# Interface changes in an antibody Fv against a CdiI domain protein

Target, a CdiI immunity protein domain-containing protein from Actinomycetes (possibly one domain of it): MSAVERTSVEDLQVIKECLDAAVSGPFFDDWEFDTLTGFTRDEIAAVAEAWPSSTEPDVQAEAVNSVLGNLLGYPHGYERRWHEYCSATLEEIARVRARWCGEGDLNGSAQGNVDDSH

Starting antibody Fv: VH: QVQLVQSGAEVKKPGASVKVSCKGSGYTFTDHYMHWVRQAPGQRLEWIGEIDPKDGKTYYNQKFKGRVTLTVDISASTAYMELSSLRSEDTAVYYCARSVIPPGIGEYFDVWGQGTLVTVSS VL: DVVMTQSPLSLPVTPGEPASISCRSSQSEVLAWLNTNLNWYLQKPGQSPQLLIYGVSNRFSGVPDRFSGSGSGTDFTLKISRVEAEDVGVYYCMQSSETSDTFGQGTKVEIK

The site centred on target Leu72 to Glu84, where a loop from Tyr74 to Tyr78 led into a helix bearing Arg80 and Arg81, and extended to the helix beginning at Leu90. Heavy CDR-H3 hydrogen-bonded to the loop through its backbone, acidic and aromatic side chains surrounded the arginines, and light CDR-L1 covered target Leu72, Leu90 and Glu91.

All structures and binding effects described here were computed, and none was measured experimentally. Numbering runs sequentially along each chain, and antibody residues are labelled heavy or light. Each candidate was built on and compared with the parent, the best design up to that point.

## Light E98R

Light E98R was predicted to be strongly damaging. In the parent, this CDR-L3 glutamate hydrogen-bonded to target His83 and the Leu90 backbone, and also rested against Leu90. The candidate could not be placed reliably. A longer, positive side chain probably could not replace the carboxylate as a hydrogen-bond acceptor.

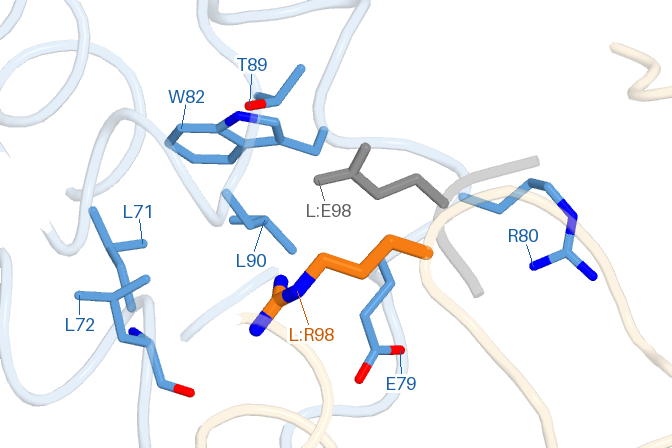
Light E98R laid onto the parent's pose near target Glu79, Trp82 and Leu90, with the old side chain gray, the new one orange and target residues blue. Each close-up shows one of several predicted models, with close polar atoms joined by dashes; a bond that most other predictions lack is treated as absent in the text.

## Heavy P103A + G106V

Heavy P103A + G106V was predicted to diminish binding sharply. Within CDR-H3, heavy Pro103 had only grazed the target, whereas heavy Gly106 made a backbone hydrogen bond with target Pro75. No dependable binding mode emerged. A branched valine may have obstructed that close backbone approach, although neither change was isolated.

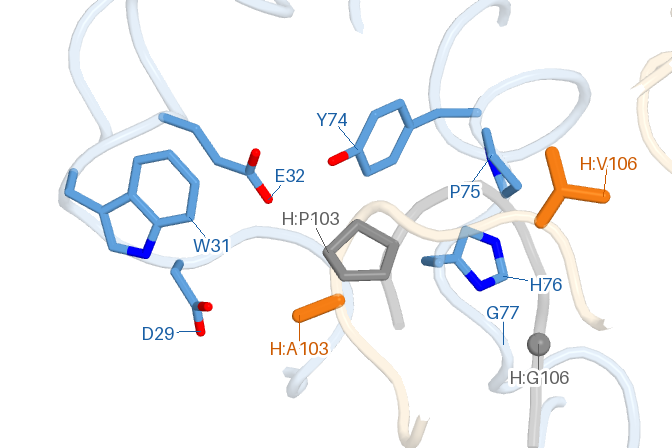
Heavy P103A + G106V beside target Glu32, Tyr74 and Pro75.

## Light S97G + D101G

Light S97G + D101G was predicted to be deleterious. Both CDR-L3 residues had held target Arg80, light Ser97 through its backbone and light Asp101 through a salt bridge. The candidate's placement was uncertain, but the glycines removed a complementary charge and may have loosened the loop.

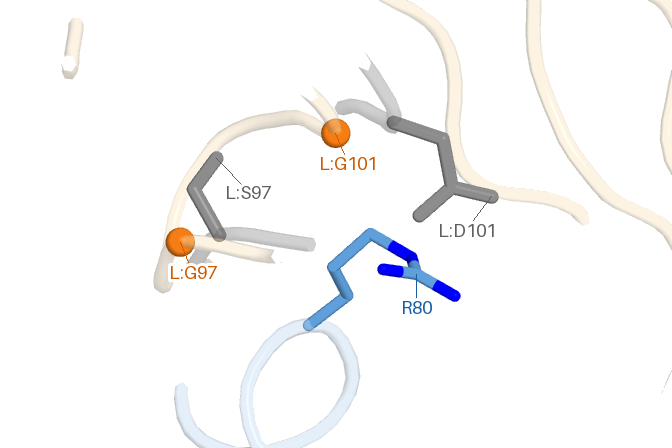
Light S97G + D101G around target Arg80.

## Heavy P102I + light S100A

Heavy P102I + light S100A was predicted to be beneficial and became the parent. Light Ser100 in CDR-L3 had scarcely reached target Arg80, while alanine hydrogen-bonded to it through the backbone. Heavy residue 102 only brushed target Pro75, before and after. The added bond offered a plausible explanation, though removing the CDR-H3 proline could also have contributed.

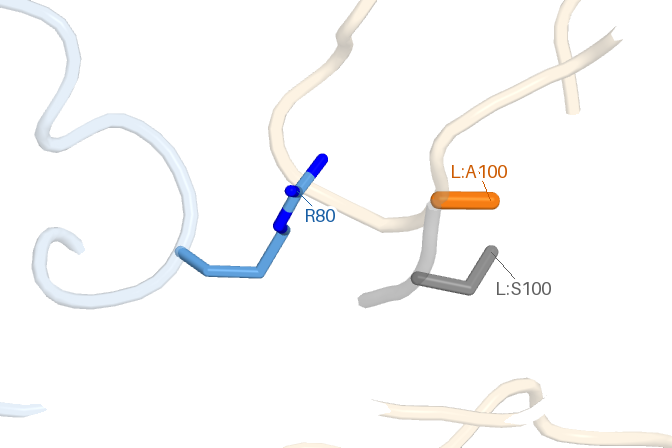
Light S100A next to target Arg80.

## Heavy Y33H + heavy E107D + light D101N

Heavy Y33H + heavy E107D + light D101N was predicted to destabilize the complex. Heavy Tyr33 in CDR-H1 had hydrogen-bonded to target Arg81, but histidine found no lasting contact. Heavy Asp107 preserved a salt bridge to target Arg80, whereas light Asn101 reduced its own to a hydrogen bond. New contacts with target Glu84 apparently did not offset the looser hold on the arginines.

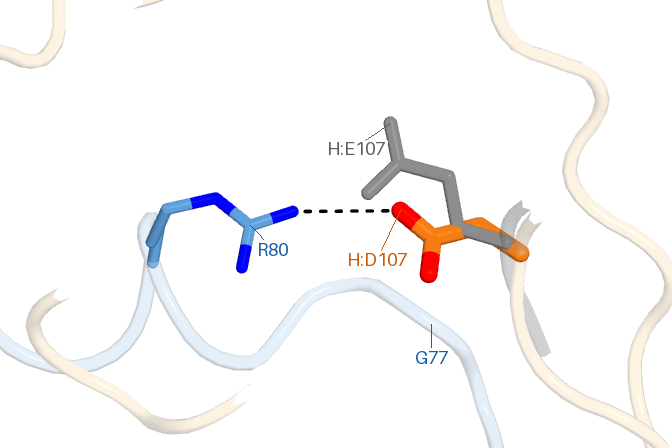
Heavy E107D with target Gly77 and Arg80.

## Light E29N

Light E29N was predicted to be neutral, and the parent was retained. Neither glutamate nor asparagine at this CDR-L1 position engaged the target consistently, suggesting that the charge mattered little. Neighbouring light Val30 gained contact with target Glu91, without evident benefit.

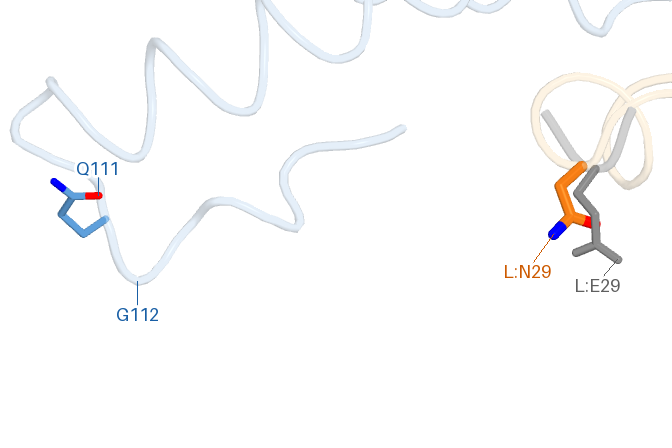
Light E29N with target Gln111 and Gly112.

## Heavy G104A + heavy I105L + light V30L

Heavy G104A + heavy I105L + light V30L was predicted to be damaging. Heavy Ala104 kept glycine's backbone hydrogen bonds to target Tyr74 and Pro75 and added packing against Tyr74. Heavy residue 105 still skimmed target Pro75, and light residue 30 still lay against target Ala94. These contacts did not explain the decline.

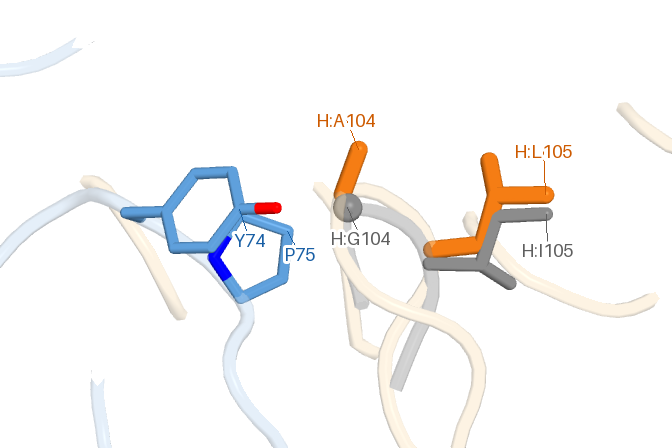
Heavy G104A + I105L alongside target Tyr74 and Pro75.

## Heavy P103G

Heavy P103G was predicted to boost binding and was carried forward. Proline had leaned against target Tyr74, whereas glycine formed a backbone hydrogen bond to it. Proline restricts the main chain and lacks an amide hydrogen, so glycine may have let CDR-H3 settle more comfortably against the target loop.

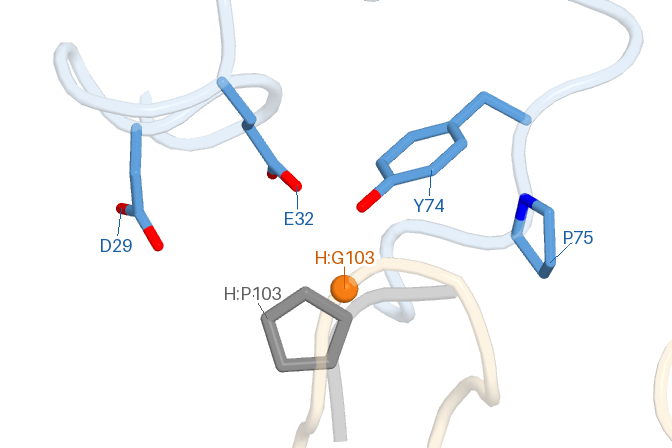
Heavy P103G near target Asp29, Glu32, Tyr74 and Pro75.

## Heavy D55E + K57W + G103M

Heavy D55E + K57W + G103M was predicted to diminish binding. In CDR-H2, heavy Glu55 maintained the salt bridge to target Arg81, while heavy Trp57 exchanged lysine's salt bridge with target Glu84 for a hydrogen bond and broader packing. Heavy Met103 spread across target Phe27, Asp29, Tyr74, His76 and Tyr78 but lost the backbone bond to Tyr74. The extra packing may not have repaid the lost charge pairing and flexibility.

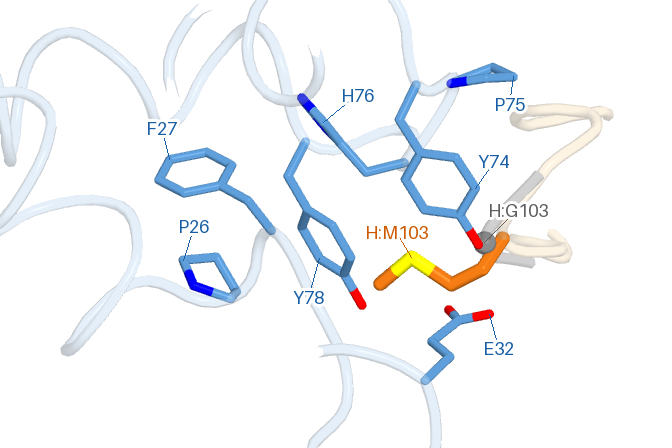
Heavy G103M among target Phe27, Tyr74, His76 and Tyr78.

## Heavy Y59N

Heavy Y59N, predicted to be advantageous, gave the next parent. The CDR-H2 tyrosine had packed against target Arg80 and His83. Asparagine stayed against Arg80 and hydrogen-bonded to His83, suggesting that a compact amide suited this polar helix face better than a large ring.

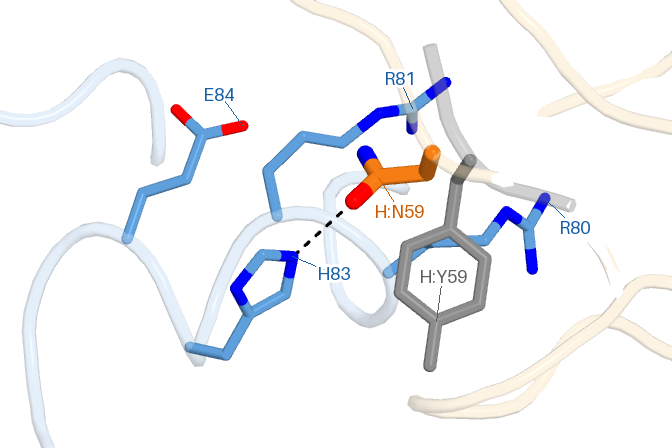
Heavy Y59N facing target Arg80, Arg81, His83 and Glu84.

## Light L34I + N35H + F60A

Light L34I + N35H + F60A was predicted to stabilize the complex, and all three changes were kept. In CDR-L1, light Asn35 had only grazed target Glu79, whereas histidine packed against target Gly73 and Pro75 and made a backbone hydrogen bond with Leu72. Light Ile34 preserved contact with target Leu72, and light residue 60 in CDR-L2 had no steady contact in either form. Heavy Gly103 lost its bond to target Tyr74. The histidine seemed the likeliest contributor but was never tested alone.

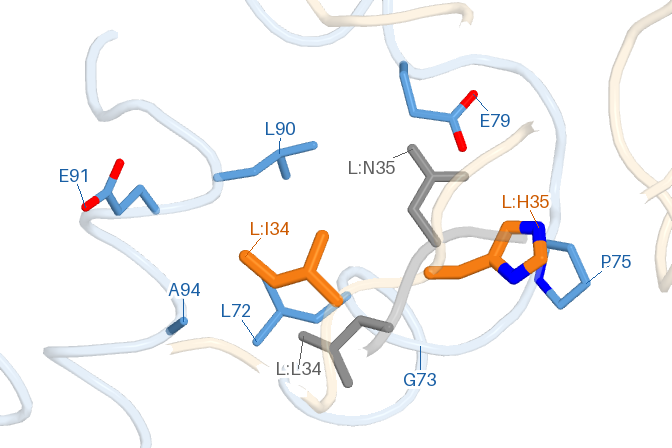
Light L34I + N35H near target Leu72, Gly73, Pro75 and Glu79.

## Heavy E107D + light S96Q

Heavy E107D + light S96Q was predicted to be highly deleterious. Shortening the CDR-H3 acid moved its salt bridge from target Arg81 to Arg80, while light Gln96 made only glancing contacts around target Arg80, much as serine had. Heavy Tyr33 gained a hydrogen bond to target Arg81, and light Val30 left target Leu106. Altered charge pairing or crowding by glutamine could have contributed, but the contacts did not account for so large an effect.

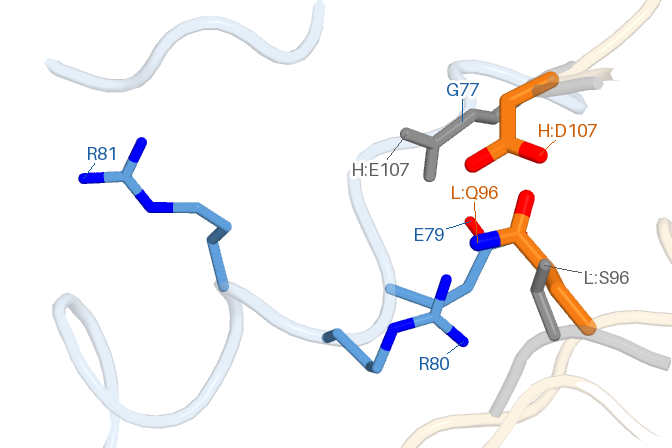
Heavy E107D + light S96Q with target Gly77, Glu79, Arg80 and Arg81.

## Heavy G104Y

Heavy G104Y was predicted to destabilize the complex severely. Tyrosine retained the backbone bonds to target Tyr74 and Pro75 and packed against Tyr74, but the antibody shifted on the target. Heavy Glu50 and Glu107 lost their salt bridges to target Arg81, and heavy Asn59 lost its bond to target His83. Target Arg81 instead bonded with heavy Tyr33 and Asp52, close to the like charge of heavy Lys57. Accommodating the ring apparently disturbed the wider interface.

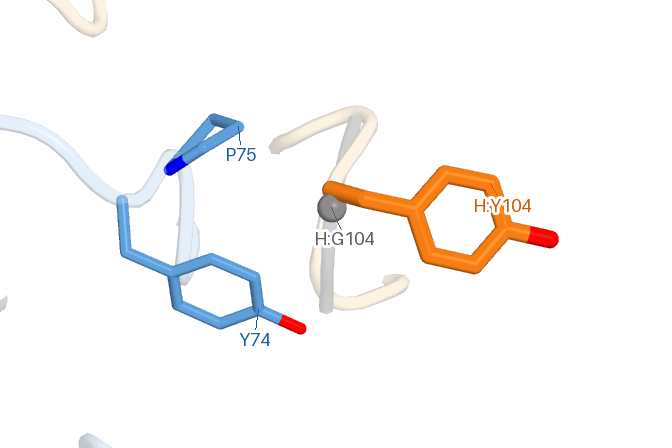
Heavy G104Y beside target Tyr74 and Pro75.

## Heavy G104D

Heavy G104D was predicted to diminish binding greatly. Aspartate also preserved the backbone bonds and added packing against target Tyr74, yet target Arg81 again exchanged heavy Glu50 and Glu107 for heavy Tyr33 and Asp52. Similar results from such different side chains suggested that this position needed glycine's small size or backbone freedom.

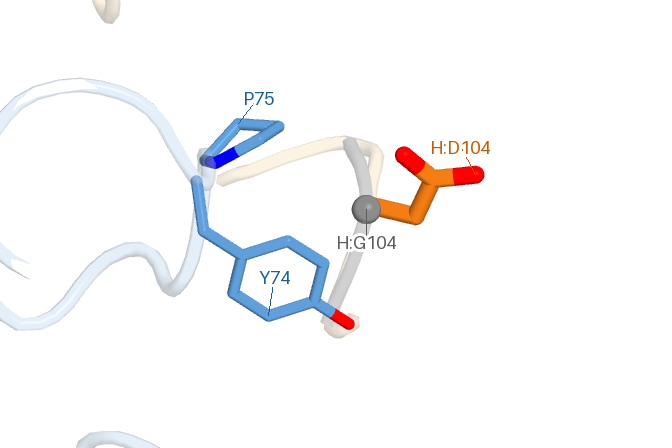
Heavy G104D beside target Tyr74 and Pro75.

## Heavy I101V + G104S

Heavy I101V + G104S was predicted to be very damaging. Heavy Ile101 had covered target Gly77 and Tyr78, with heavy Gly104 bonded to the same loop. The candidate gave no trustworthy placement. Valine's shorter reach may have weakened the packing, but the other results at heavy position 104 suggested that losing glycine could have sufficed.

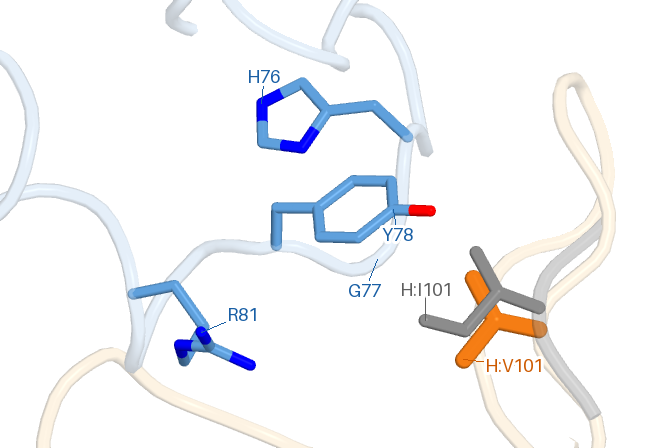
Heavy I101V near target His76, Gly77, Tyr78 and Arg81.

## Heavy Y33F + heavy G106L + light S97R

Heavy Y33F + heavy G106L + light S97R was predicted to be severely deleterious. In the parent, heavy Tyr33 lay against target Arg81, heavy Gly106 bonded to the target Pro75 backbone, and the light Ser97 backbone held target Arg80. The new contacts could not be modelled with confidence. Leucine may have crowded the target loop, and arginine may have been repelled by target Arg80.

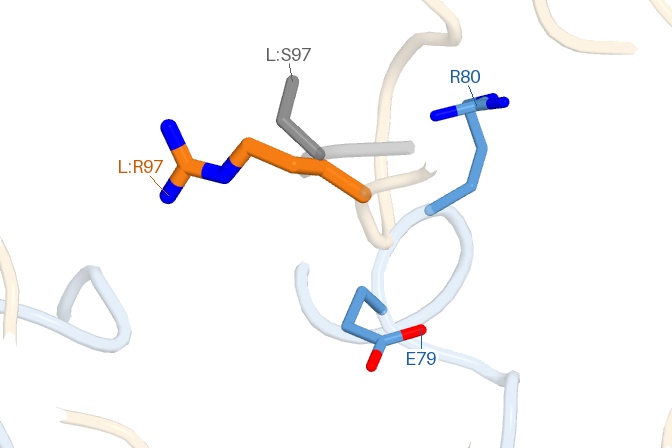
Light S97R laid onto the parent's pose, with target Glu79 and Arg80.

## Heavy N59Y + light A100S

Heavy N59Y + light A100S, which restored two starting residues, was predicted to diminish binding. Heavy Tyr59 still touched target Arg80 but hydrogen-bonded to Glu84 instead of His83, and light Ser100 lost the backbone bond to target Arg80. The salt bridges from heavy Glu50 and Glu107 to target Arg81 also disappeared. This agreed with the earlier gains without separating the two changes.

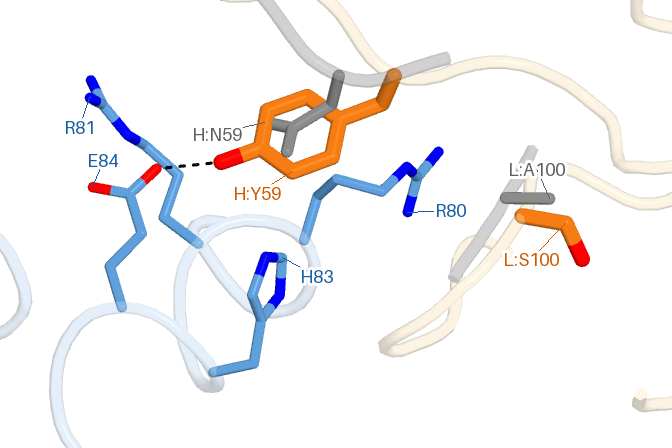
Heavy N59Y + light A100S around target Arg80, Arg81, His83 and Glu84.

## The resulting design

The best design carried heavy Y59N + P102I + P103G and light L34I + N35H + F60A + S100A. Together these were predicted to be highly advantageous relative to the start, and the interface was modelled with confidence.

Final sequence: VH: QVQLVQSGAEVKKPGASVKVSCKGSGYTFTDHYMHWVRQAPGQRLEWIGEIDPKDGKTNYNQKFKGRVTLTVDISASTAYMELSSLRSEDTAVYYCARSVIIGGIGEYFDVWGQGTLVTVSS VL: DVVMTQSPLSLPVTPGEPASISCRSSQSEVLAWIHTNLNWYLQKPGQSPQLLIYGVSNRASGVPDRFSGSGSGTDFTLKISRVEAEDVGVYYCMQSSETADTFGQGTKVEIK

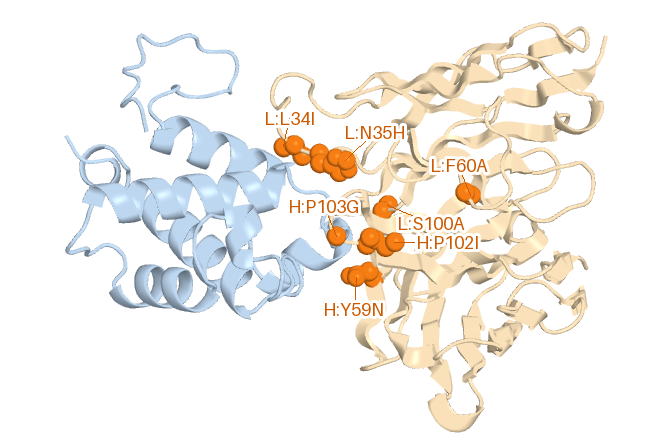
The whole final complex, with the target pale blue, the binder pale orange and side chains that differ from the start as orange spheres.

## What this target wants from a binder

The predictions favored acids around target Arg80 and Arg81, supplied by heavy Glu50, heavy Glu107 and light Asp101. Aromatic packing from heavy Tyr33 and Trp47 and backbone bonds from light Ser97 and Ala100 completed that enclosure. Nearby, they favored a small amide at heavy 59 for target His83, and retained heavy Lys57 for target Glu84 and light Glu98 for the target Leu90 backbone.

Along the target loop, the preferred design paired the backbone of heavy residues 104 to 106 with target Pro75, used glycine at heavy 103, 104 and 106, and set hydrophobic heavy Ile101 against target Gly77 and Tyr78. Light Ile34 and His35 covered target Leu72, Gly73 and Pro75.

The clearest things to avoid were a side chain at heavy 104 and arginine at light 98. Combined changes also argued, less directly, against bulk at heavy 106, a shorter acid at heavy 107 and loss of charge at light 101. Extra packing alone was a poor guide to predicted binding.